Student: The target is a bacterial CBS domain-containing protein, with this sequence: MKSRTVDSIMLPCPENLPLTPSVASGEKIVRAVELMIGHNLDRIAVIRDRRAIGMVRLEEAFKELGLEMPVPGNPE

The starting antibody Fv, numbered sequentially along each chain, is: VH: EVQLVESGGGLVQPDGSLRLSCAVSGYSITDGYSWNWIRQTPGKGLEWVASVNFDGKKFYNPSVKGRITISRDGSKNTFYLQMNSLRAEDTAVYYCAKNSVPEGYQFLDVWGQGTLVTVSS VL: DIQLTQSPSSLSASVGDRVTITCRASKSFSAIIDTPPNWYQQKPGRAPKLLIYAADKLQSGVPSRFSGSGSGTHFTLTISSLQPEDFATYYCQQNFFGVTTFGQGTKVEIK

Modelled complex:
Amino acid sequence: MKSRTVDSIMLPCPENLPLTPSVASGEKIVRAVELMIGHNLDRIAVIRDRRAIGMVRLEEAFKELGLEMPVPGNPE
Amino acid sequence: EVQLVESGGGLVQPDGSLRLSCAVSGYSITDGYSWNWIRQTPGKGLEWVASVNFDGKKFYNPSVKGRITISRDGSKNTFYLQMNSLRAEDTAVYYCAKNSVPEGYQFLDVWGQGTLVTVSS
Amino acid sequence: DIQLTQSPSSLSASVGDRVTITCRASKSFSAIIDTPPNWYQQKPGRAPKLLIYAADKLQSGVPSRFSGSGSGTHFTLTISSLQPEDFATYYCQQNFFGVTTFGQGTKVEIK
Repeated sequence: MKSRTVDSIMLPCPENLPLTPSVASGEKIVRAVELMIGHNLDRIAVIRDRRAIGMVRLEEAFKELGLEMPVPGNPE
Repeated sequence: EVQLVESGGGLVQPDGSLRLSCAVSGYSITDGYSWNWIRQTPGKGLEWVASVNFDGKKFYNPSVKGRITISRDGSKNTFYLQMNSLRAEDTAVYYCAKNSVPEGYQFLDVWGQGTLVTVSS
Repeated sequence: DIQLTQSPSSLSASVGDRVTITCRASKSFSAIIDTPPNWYQQKPGRAPKLLIYAADKLQSGVPSRFSGSGSGTHFTLTISSLQPEDFATYYCQQNFFGVTTFGQGTKVEIK
């Protein structure tokens, strides 16, 4: 049984998106959130065949999981 | 081996300004991790001040809002704390520190030696 | 905002004693996203040193007499048999997305 994956909320990849860290296509959204929280990132690349095919925003991932974003620090 | 060295501390007048530097060796500050300023007073212990993430995003303790800014220079592998409108409560030892993120769990693993900032009246 | 409150603020103990320090968070994060606190030891004139991360994981090189436990909003650091080199101040610390919070510290003194 498949849970929701990063592919379901993936957005077009912006220019100059860092490729490390990243999540693989097909990974669970919870995994992307864990990496973004751990690395203080508001977005993370989705990779297939060593190429970025999209990105996930932390806000969208929280929304998809039914979670409220806590009030973060003031990222710039 | 990653090493962090603070500099720029000293005695300043109230409402004055000071810039602290943290020189990093052994790792590029733009390649990973968060790069942090932590201060300590005898009465209040450790207080996180600000951080700059490897991707350039900056985070601040609300208690220093508007008076303190963090910045970095990747070409010098150094990050800075600019402190303005200094008050007596800013008197502290200032440490710089790097996090580590094993399995996504953050902790501060490498610290500098600390630099003392004294705001006199 | 997460606030971390340690207790006690200070204690006196003898070599060989079992010491327990608590850290209470003002709230817990989501059950899906776990941000358990870390524990640091600090001796006078030195920077803090990590002992325990993620509530219960012992850092490499830290003696096994140190242990951590807890969940939700209640966490403990235990020293099973206090040694002379353990007289120091201990801090709990928590992160969530760029924001870092320390407890106020617990000073452990020799009796």

Tutor: Every structure and every effect on binding here is a model's prediction, and none has been measured.

Student: In the first trial, which way, if any, does L:I33E move binding to the target?

Tutor: Downward, by prediction, so the starting design stays. L:I33, in the light chain's CDR-L1, rests against target F62. Glutamate still reaches that ring and L:I32 picks up target V33, but L:F97 loses its packing on target N40 and L41. A charged group is probably a poor replacement for a hydrocarbon beside this hydrophobic helix surface.

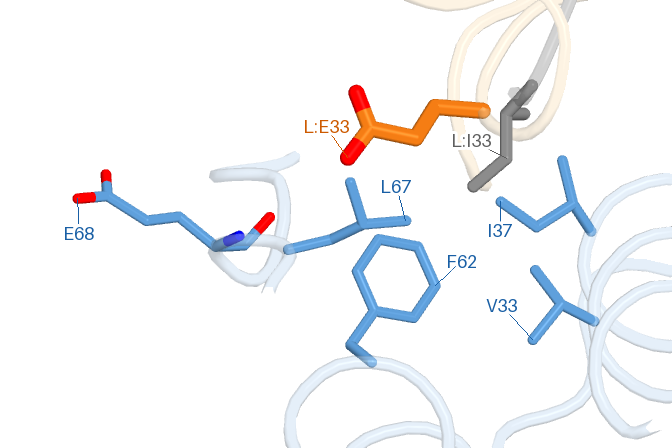
L:I33E near target V33, F62 and L67, with the old side chain in gray, the new one in orange and target residues in blue. Only one of the repeated predictions is pictured each time, with dashes for its possible hydrogen bonds; the text follows the consensus of the predictions, so the two can differ.

Student: Is the H:K57A + H:F59S variant an upgrade or a downgrade?

Tutor: A large predicted downgrade, and it is dropped. In the heavy chain's CDR-H2, H:K57 forms a salt bridge with target D42, though it also lies near the like charge of target R43, and H:F59 lies against target N40. With both shortened, no reliable bound arrangement emerges. Losing a charge pair and an aromatic surface together could explain that, but the blame cannot be divided.

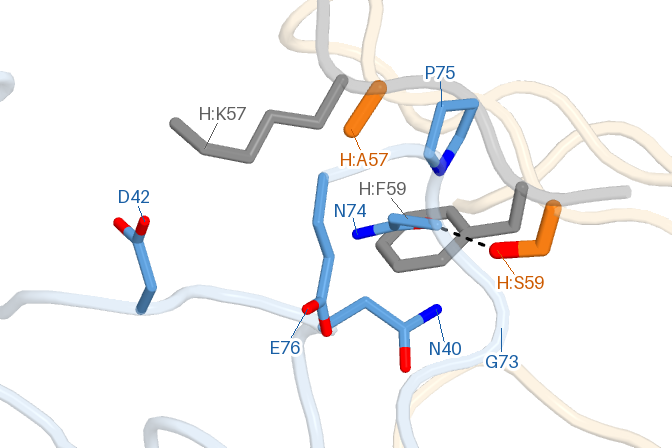
H:K57A + H:F59S, with target N40, D42 and the stretch from G73 to E76.

Student: What happens when the binder carries L:F97Y?

Tutor: Predicted binding improves, and this becomes the best design so far. L:F97, in CDR-L3, sits among target I37, N40, L41, D42, L58 and P72. Tyrosine keeps most of that company, giving up D42 and adding P70. Elsewhere, the backbone of H:E103 gains a hydrogen bond to target R31, and L:I33 reaches target L67. The added hydroxyl has no hydrogen bond of its own to the target, so the benefit may come from a slightly different seating of the ring and the surrounding loops.

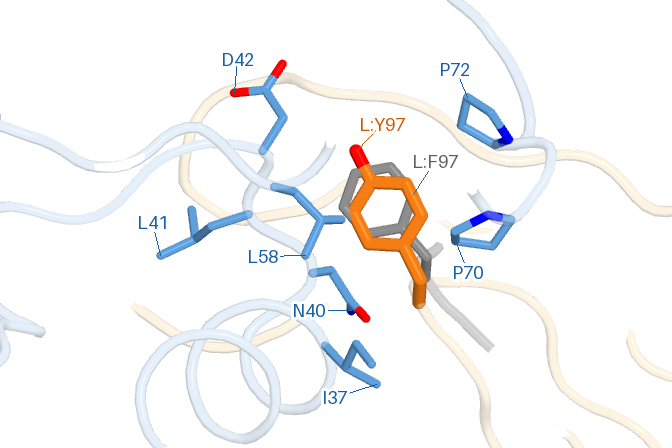
L:F97Y among target I37, N40, L41, D42, L58, P70 and P72.

Student: Give me a call on H:Q106E + L:Y97M: keep, cut or indifferent?

Tutor: Cut; modelled binding worsens. H:Q106, in CDR-H3, hydrogen-bonds to target N40 and to the backbone of target I37 and G38. Glutamate, which lacks the amide's ability to donate hydrogen bonds, only grazes G38. Methionine at L:97 touches just target M69 and P70, leaving most of the ring's site uncovered. L:N95 gains a hydrogen bond to target N40, evidently too little to compensate. Either mutation, or both, could be responsible.

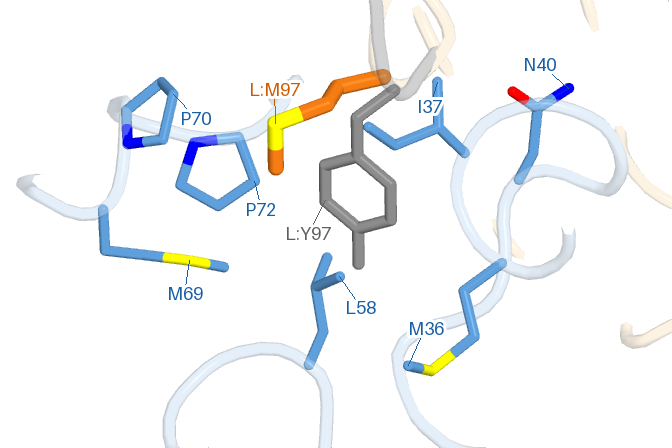
L:Y97M, with target I37, N40, L58, M69, P70 and P72.

Student: Rank H:S34N + L:N95H against the best design so far. Which binds more strongly?

Tutor: The variant is predicted to be stronger, and both mutations are carried forward. L:N95, in CDR-L3, has no stable contact with the target, whereas histidine hydrogen-bonds to target N40 and the backbone of target I37. H:34, in CDR-H1, only brushes N40 as either serine or asparagine. Meanwhile H:Q106 gives up its bonds to target N40 and the G38 backbone, so the polar network is partly rearranged. The histidine shows the more visible change, but neither mutation is tested alone.

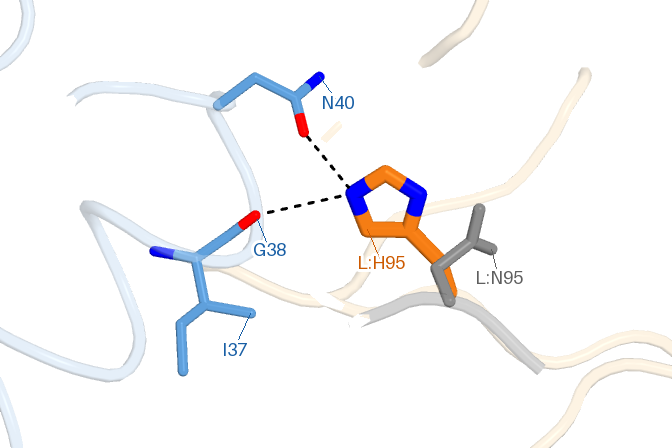
L:N95H beside target I37, G38 and N40.

Student: In what direction does L:D34F move binding?

Tutor: Downward in the model, so the aspartate stays. L:D34, in CDR-L1, makes only glancing contact with target E34. Removing an acid near another acid might seem helpful, but phenylalanine finds no lasting partner. L:F29 also comes off target F62, and L:S30 off target L67. The bulky ring may disturb the loop, though that is only an inference.

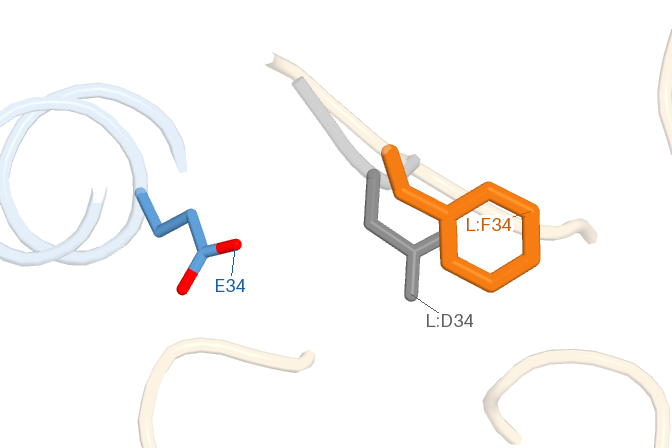
L:D34F near target E34.

Student: And L:S30N, upgrade or downgrade?

Tutor: Neither; it is a predicted sideways move and is not adopted. Serine and asparagine, both small and polar, each lie against target L67 from CDR-L1. L:F29 again loses target F62, this time without apparent cost, which suggests that this contact alone does not explain the previous trial.

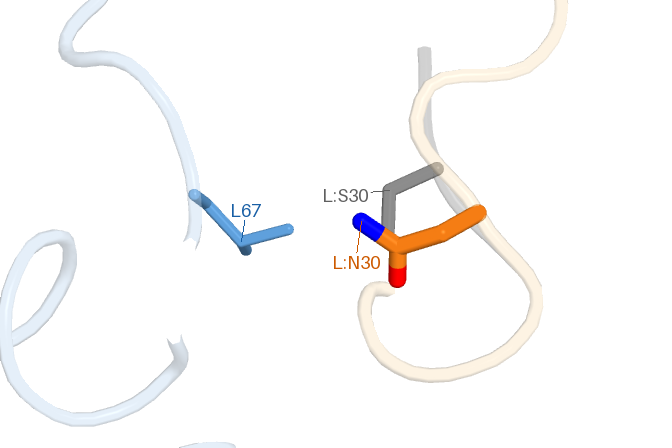
L:S30N beside target L67.

Student: What becomes of binding with H:D55E?

Tutor: It is expected to improve, and this variant is now the best design so far. H:D55, in CDR-H2, hardly reaches target L41. With an extra methylene, glutamate packs against target P18 and L41 and forms a salt bridge with target R43. The charge is unchanged, so reach is the likely advantage, enough to outweigh coming close to the negative target D42.

Around it, H:F54 gains target P18, while H:N34 settles against target N40 and hydrogen-bonds to the backbone of target H39. H:N53 loses its bond to that backbone, and L:S30 leaves target L67.

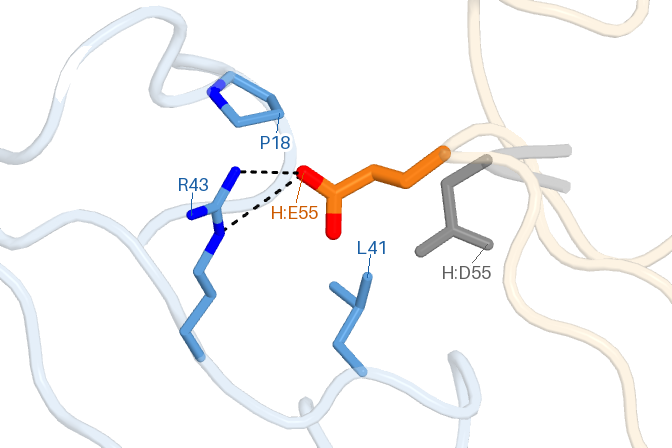
H:D55E with target P18, L41 and R43.

Student: Keep, cut or indifferent on H:N34I?

Tutor: Indifferent; computed binding is flat, and asparagine remains. H:N34 hydrogen-bonds to target N40 and the H39 backbone. Isoleucine cannot make those bonds, but it packs against both residues. H:N53 recovers its bond to the H39 backbone, H:F54 gains contact with H39, and L:I32 reaches target L65. These gains plausibly balance the lost polar contacts.

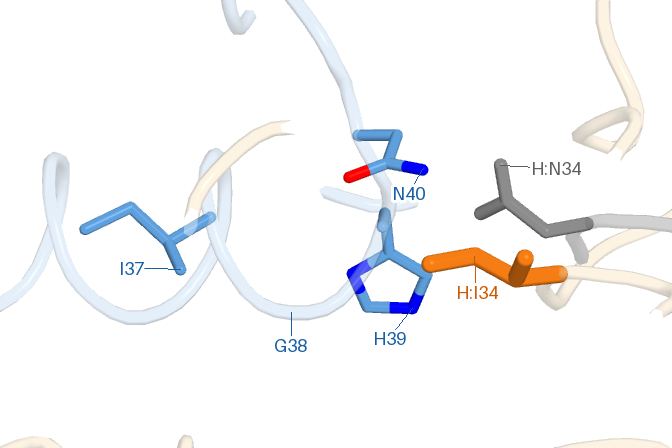
H:N34I next to target I37, G38, H39 and N40.

Student: Which binds more strongly, L:Y97R or the best design so far?

Tutor: The best design so far, by a wide predicted margin, so tyrosine stays. Its ring now sits against target N40, L41, L58, M69 and P72. With arginine, the complex has no dependable pose, so there are no new contacts to interpret. A flexible, charged side chain probably suits this largely nonpolar site badly, even with target D42 nearby.

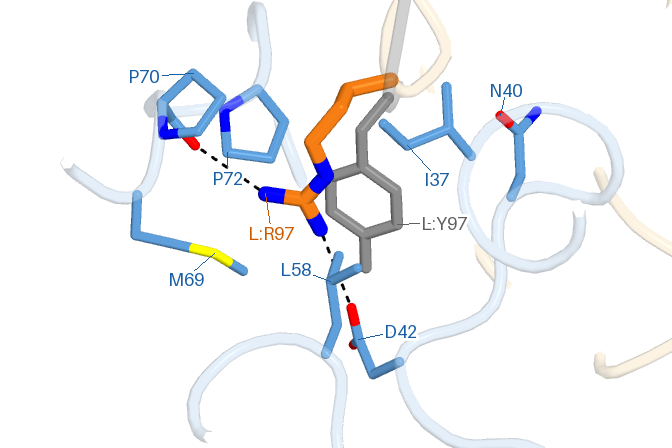
L:Y97R among target I37, N40, D42, L58, M69, P70 and P72.

Student: Does H:D31G shift binding either way?

Tutor: Predicted binding stays put, and the mutation is left out. H:D31, in CDR-H1, just skims target T20, and glycine makes no persistent contact. A side chain at the fringe of the interface seems to have little to lose.

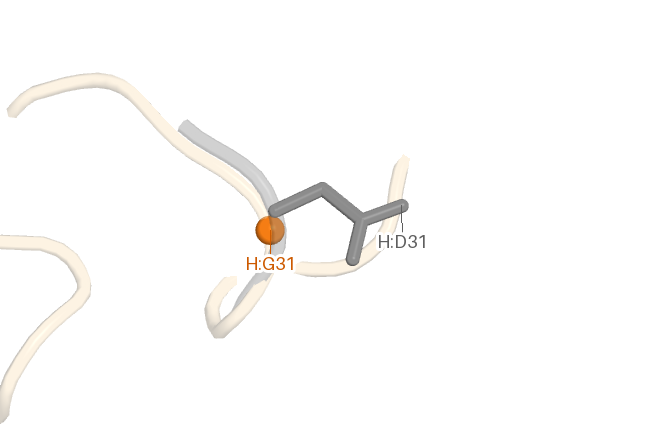
H:D31G, with no target residue close enough to be drawn.

Student: Would H:N34L be an upgrade or a downgrade?

Tutor: A downgrade in the predictions, so it is set aside. Leucine keeps the packing on target N40 but loses asparagine's hydrogen bonds to N40 and the H39 backbone. Isoleucine loses them too without a penalty, so those bonds are not indispensable. The difference may be shape: isoleucine branches nearer the backbone and also covers target H39, while leucine brings no such compensation.

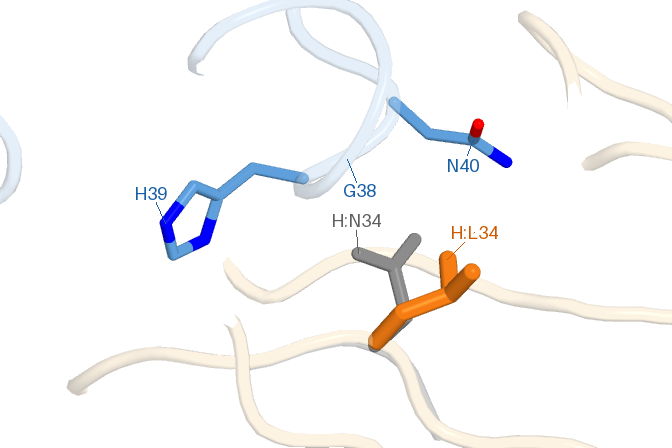
H:N34L next to target G38, H39 and N40.

Student: What happens to binding with H:F54W?

Tutor: It probably stays level, according to the model, and phenylalanine is retained. H:F54, in CDR-H2, lies against target P18, P21 and L41. Tryptophan keeps P21 and L41 and trades P18 for H39, while H:N99 loses its hydrogen bond to the target G38 backbone. This patch appears to accept either ring, with no reward for the larger one.

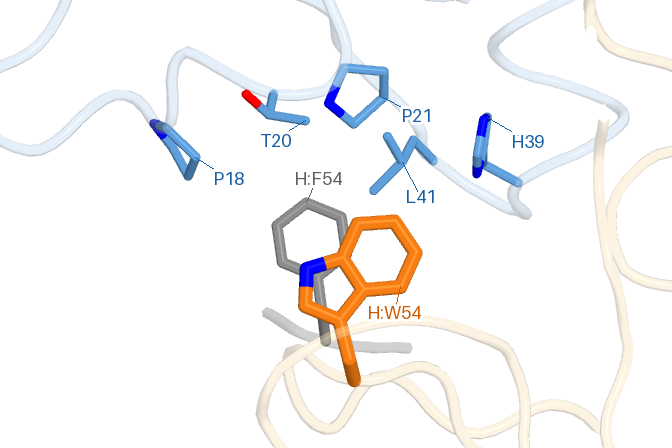
H:F54W with target P18, T20, P21, H39 and L41.

Student: What is your call on H:V101N?

Tutor: Cut; binding is predicted to weaken. H:V101, in CDR-H3, fits against target G38 and H39, whereas asparagine makes only faint contact with H39. H:N99 loses its bond to the G38 backbone, and L:H95 shifts its packing from target I37 to G38. H:Q106 gains a hydrogen bond to target H39 and L:Y97 touches target I37, but these do not make up the deficit. Glycine has no side chain, so a compact nonpolar group can lie close against it, and that fit is probably what asparagine sacrifices.

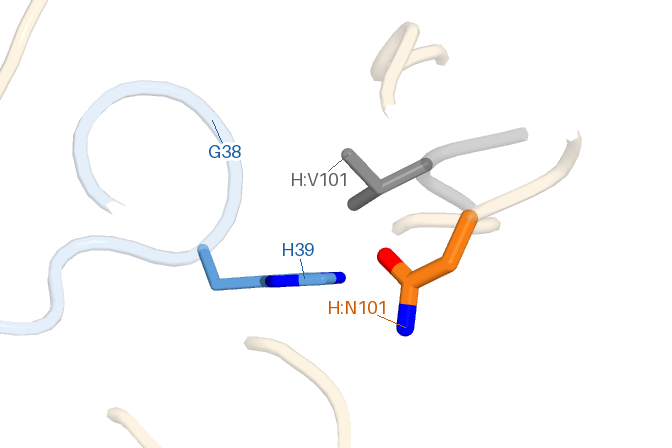
H:V101N beside target G38 and H39.

Student: How does H:E103Y + L:G98L rank against the best design so far?

Tutor: The best design so far is predicted to bind far more strongly, and the pair is discarded. Both original residues hydrogen-bond through their backbones, H:E103 in CDR-H3 to target R31 and L:G98 in CDR-L3 to target N40. The variant yields no trustworthy pose. Backbone bonds depend on loop shape, and leucine may crowd a spot suited to glycine, but the tyrosine could also be at fault.

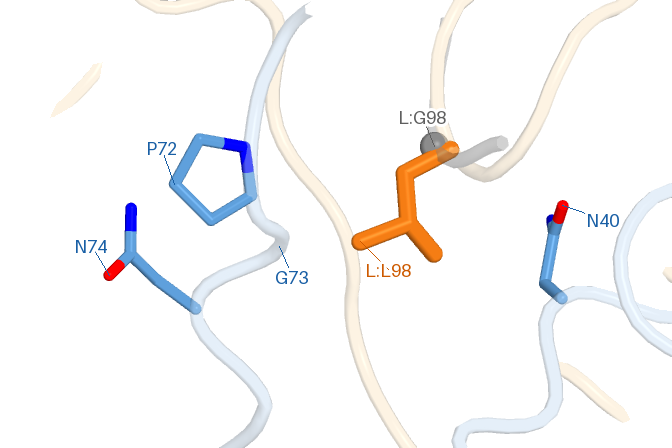
L:G98L near target N40, P72, G73 and N74.

Student: Which way does H:N53R take binding?

Tutor: Down, as modelled, so asparagine is kept. H:N53, in CDR-H2, hydrogen-bonds to the backbone of target N40. Arginine bonds to the H39 backbone instead and packs on target N40 and L41, but H:N34 loses its contacts with H39 and N40. The long side chain seems to displace a neighbor, and small gains by L:I32, L:H95 and L:Y97 do not offset the change.

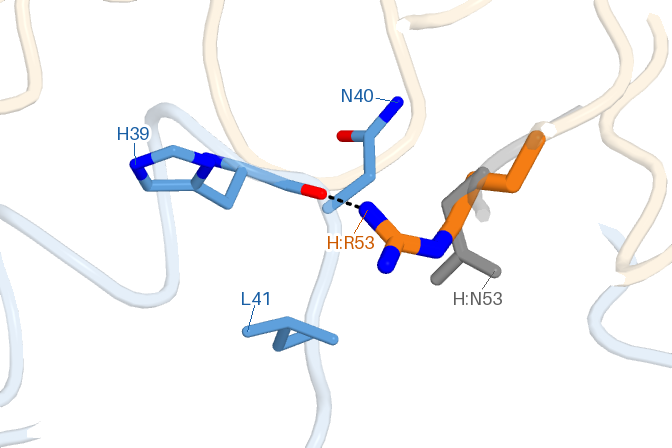
H:N53R with target H39, N40 and L41.

Student: Is H:F59Y an upgrade or a downgrade?

Tutor: A predicted downgrade, and it is not carried forward. H:F59 lies against target N40. Tyrosine keeps that contact, adds a hydrogen bond to the N40 backbone and reaches target P72, while L:Y97 gains target I37. The contacts do not explain this result. The same added hydroxyl is favored at L:97, so the value of a substitution depends on its site.

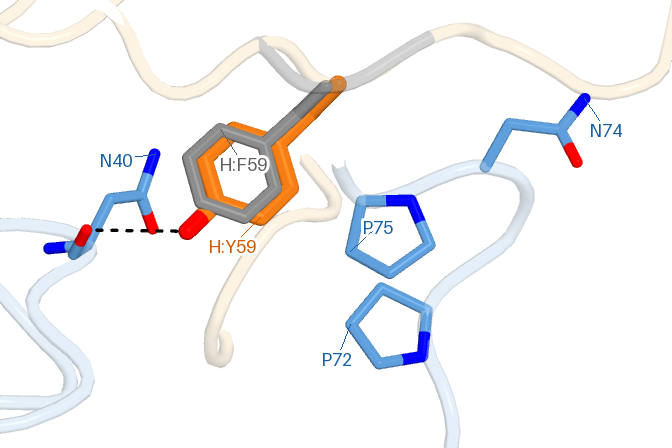
H:F59Y with target N40, P72, N74 and P75.

Student: Which design comes out best overall?

Tutor: The one carrying H:S34N + H:D55E + L:N95H + L:F97Y. It is predicted to bind far better than the starting design, with a confidently modelled interface. Its sequence is: VH: EVQLVESGGGLVQPDGSLRLSCAVSGYSITDGYNWNWIRQTPGKGLEWVASVNFEGKKFYNPSVKGRITISRDGSKNTFYLQMNSLRAEDTAVYYCAKNSVPEGYQFLDVWGQGTLVTVSS VL: DIQLTQSPSSLSASVGDRVTITCRASKSFSAIIDTPPNWYQQKPGRAPKLLIYAADKLQSGVPSRFSGSGSGTHFTLTISSLQPEDFATYYCQQHFYGVTTFGQGTKVEIK

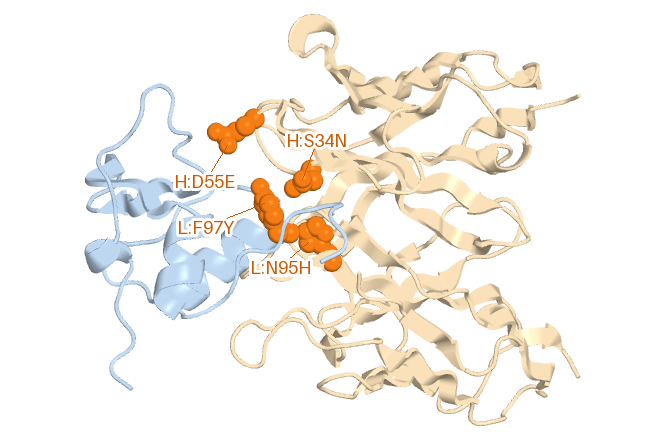
The whole final complex, with the target in pale blue, the binder in pale orange and the side chains that differ from the start as orange spheres.

Student: So what does this target want from a binder?

Tutor: The predictions center on target I37 through R43, where a helix ends in a loop, and especially on N40. They favor well-placed hydrogen-bonding groups there: H:N53, L:H95, the backbone of L:G98 and H:N34, although isoleucine does about as well at H:34. Target D42 and R43 are met by lysine at H:57 and an acid at H:55, where glutamate's reach beats aspartate's.

Around that polar center, the predictions favor close nonpolar packing: tyrosine at L:97 against target L41, L58, M69 and P72, phenylalanine at H:59, either phenylalanine or tryptophan at H:54, valine at H:101 over target G38, and isoleucine at L:33 by target F62.

They disfavor charges at L:33 and L:97, asparagine at H:101, leucine at H:34, tyrosine at H:59, and bulky replacements at H:53 and L:34. Shortening H:K57 and H:F59 together, or enlarging H:E103 and L:G98 together, is strongly disfavored. The fringe positions H:31 and L:30 tolerate the changes tried but gain nothing from them.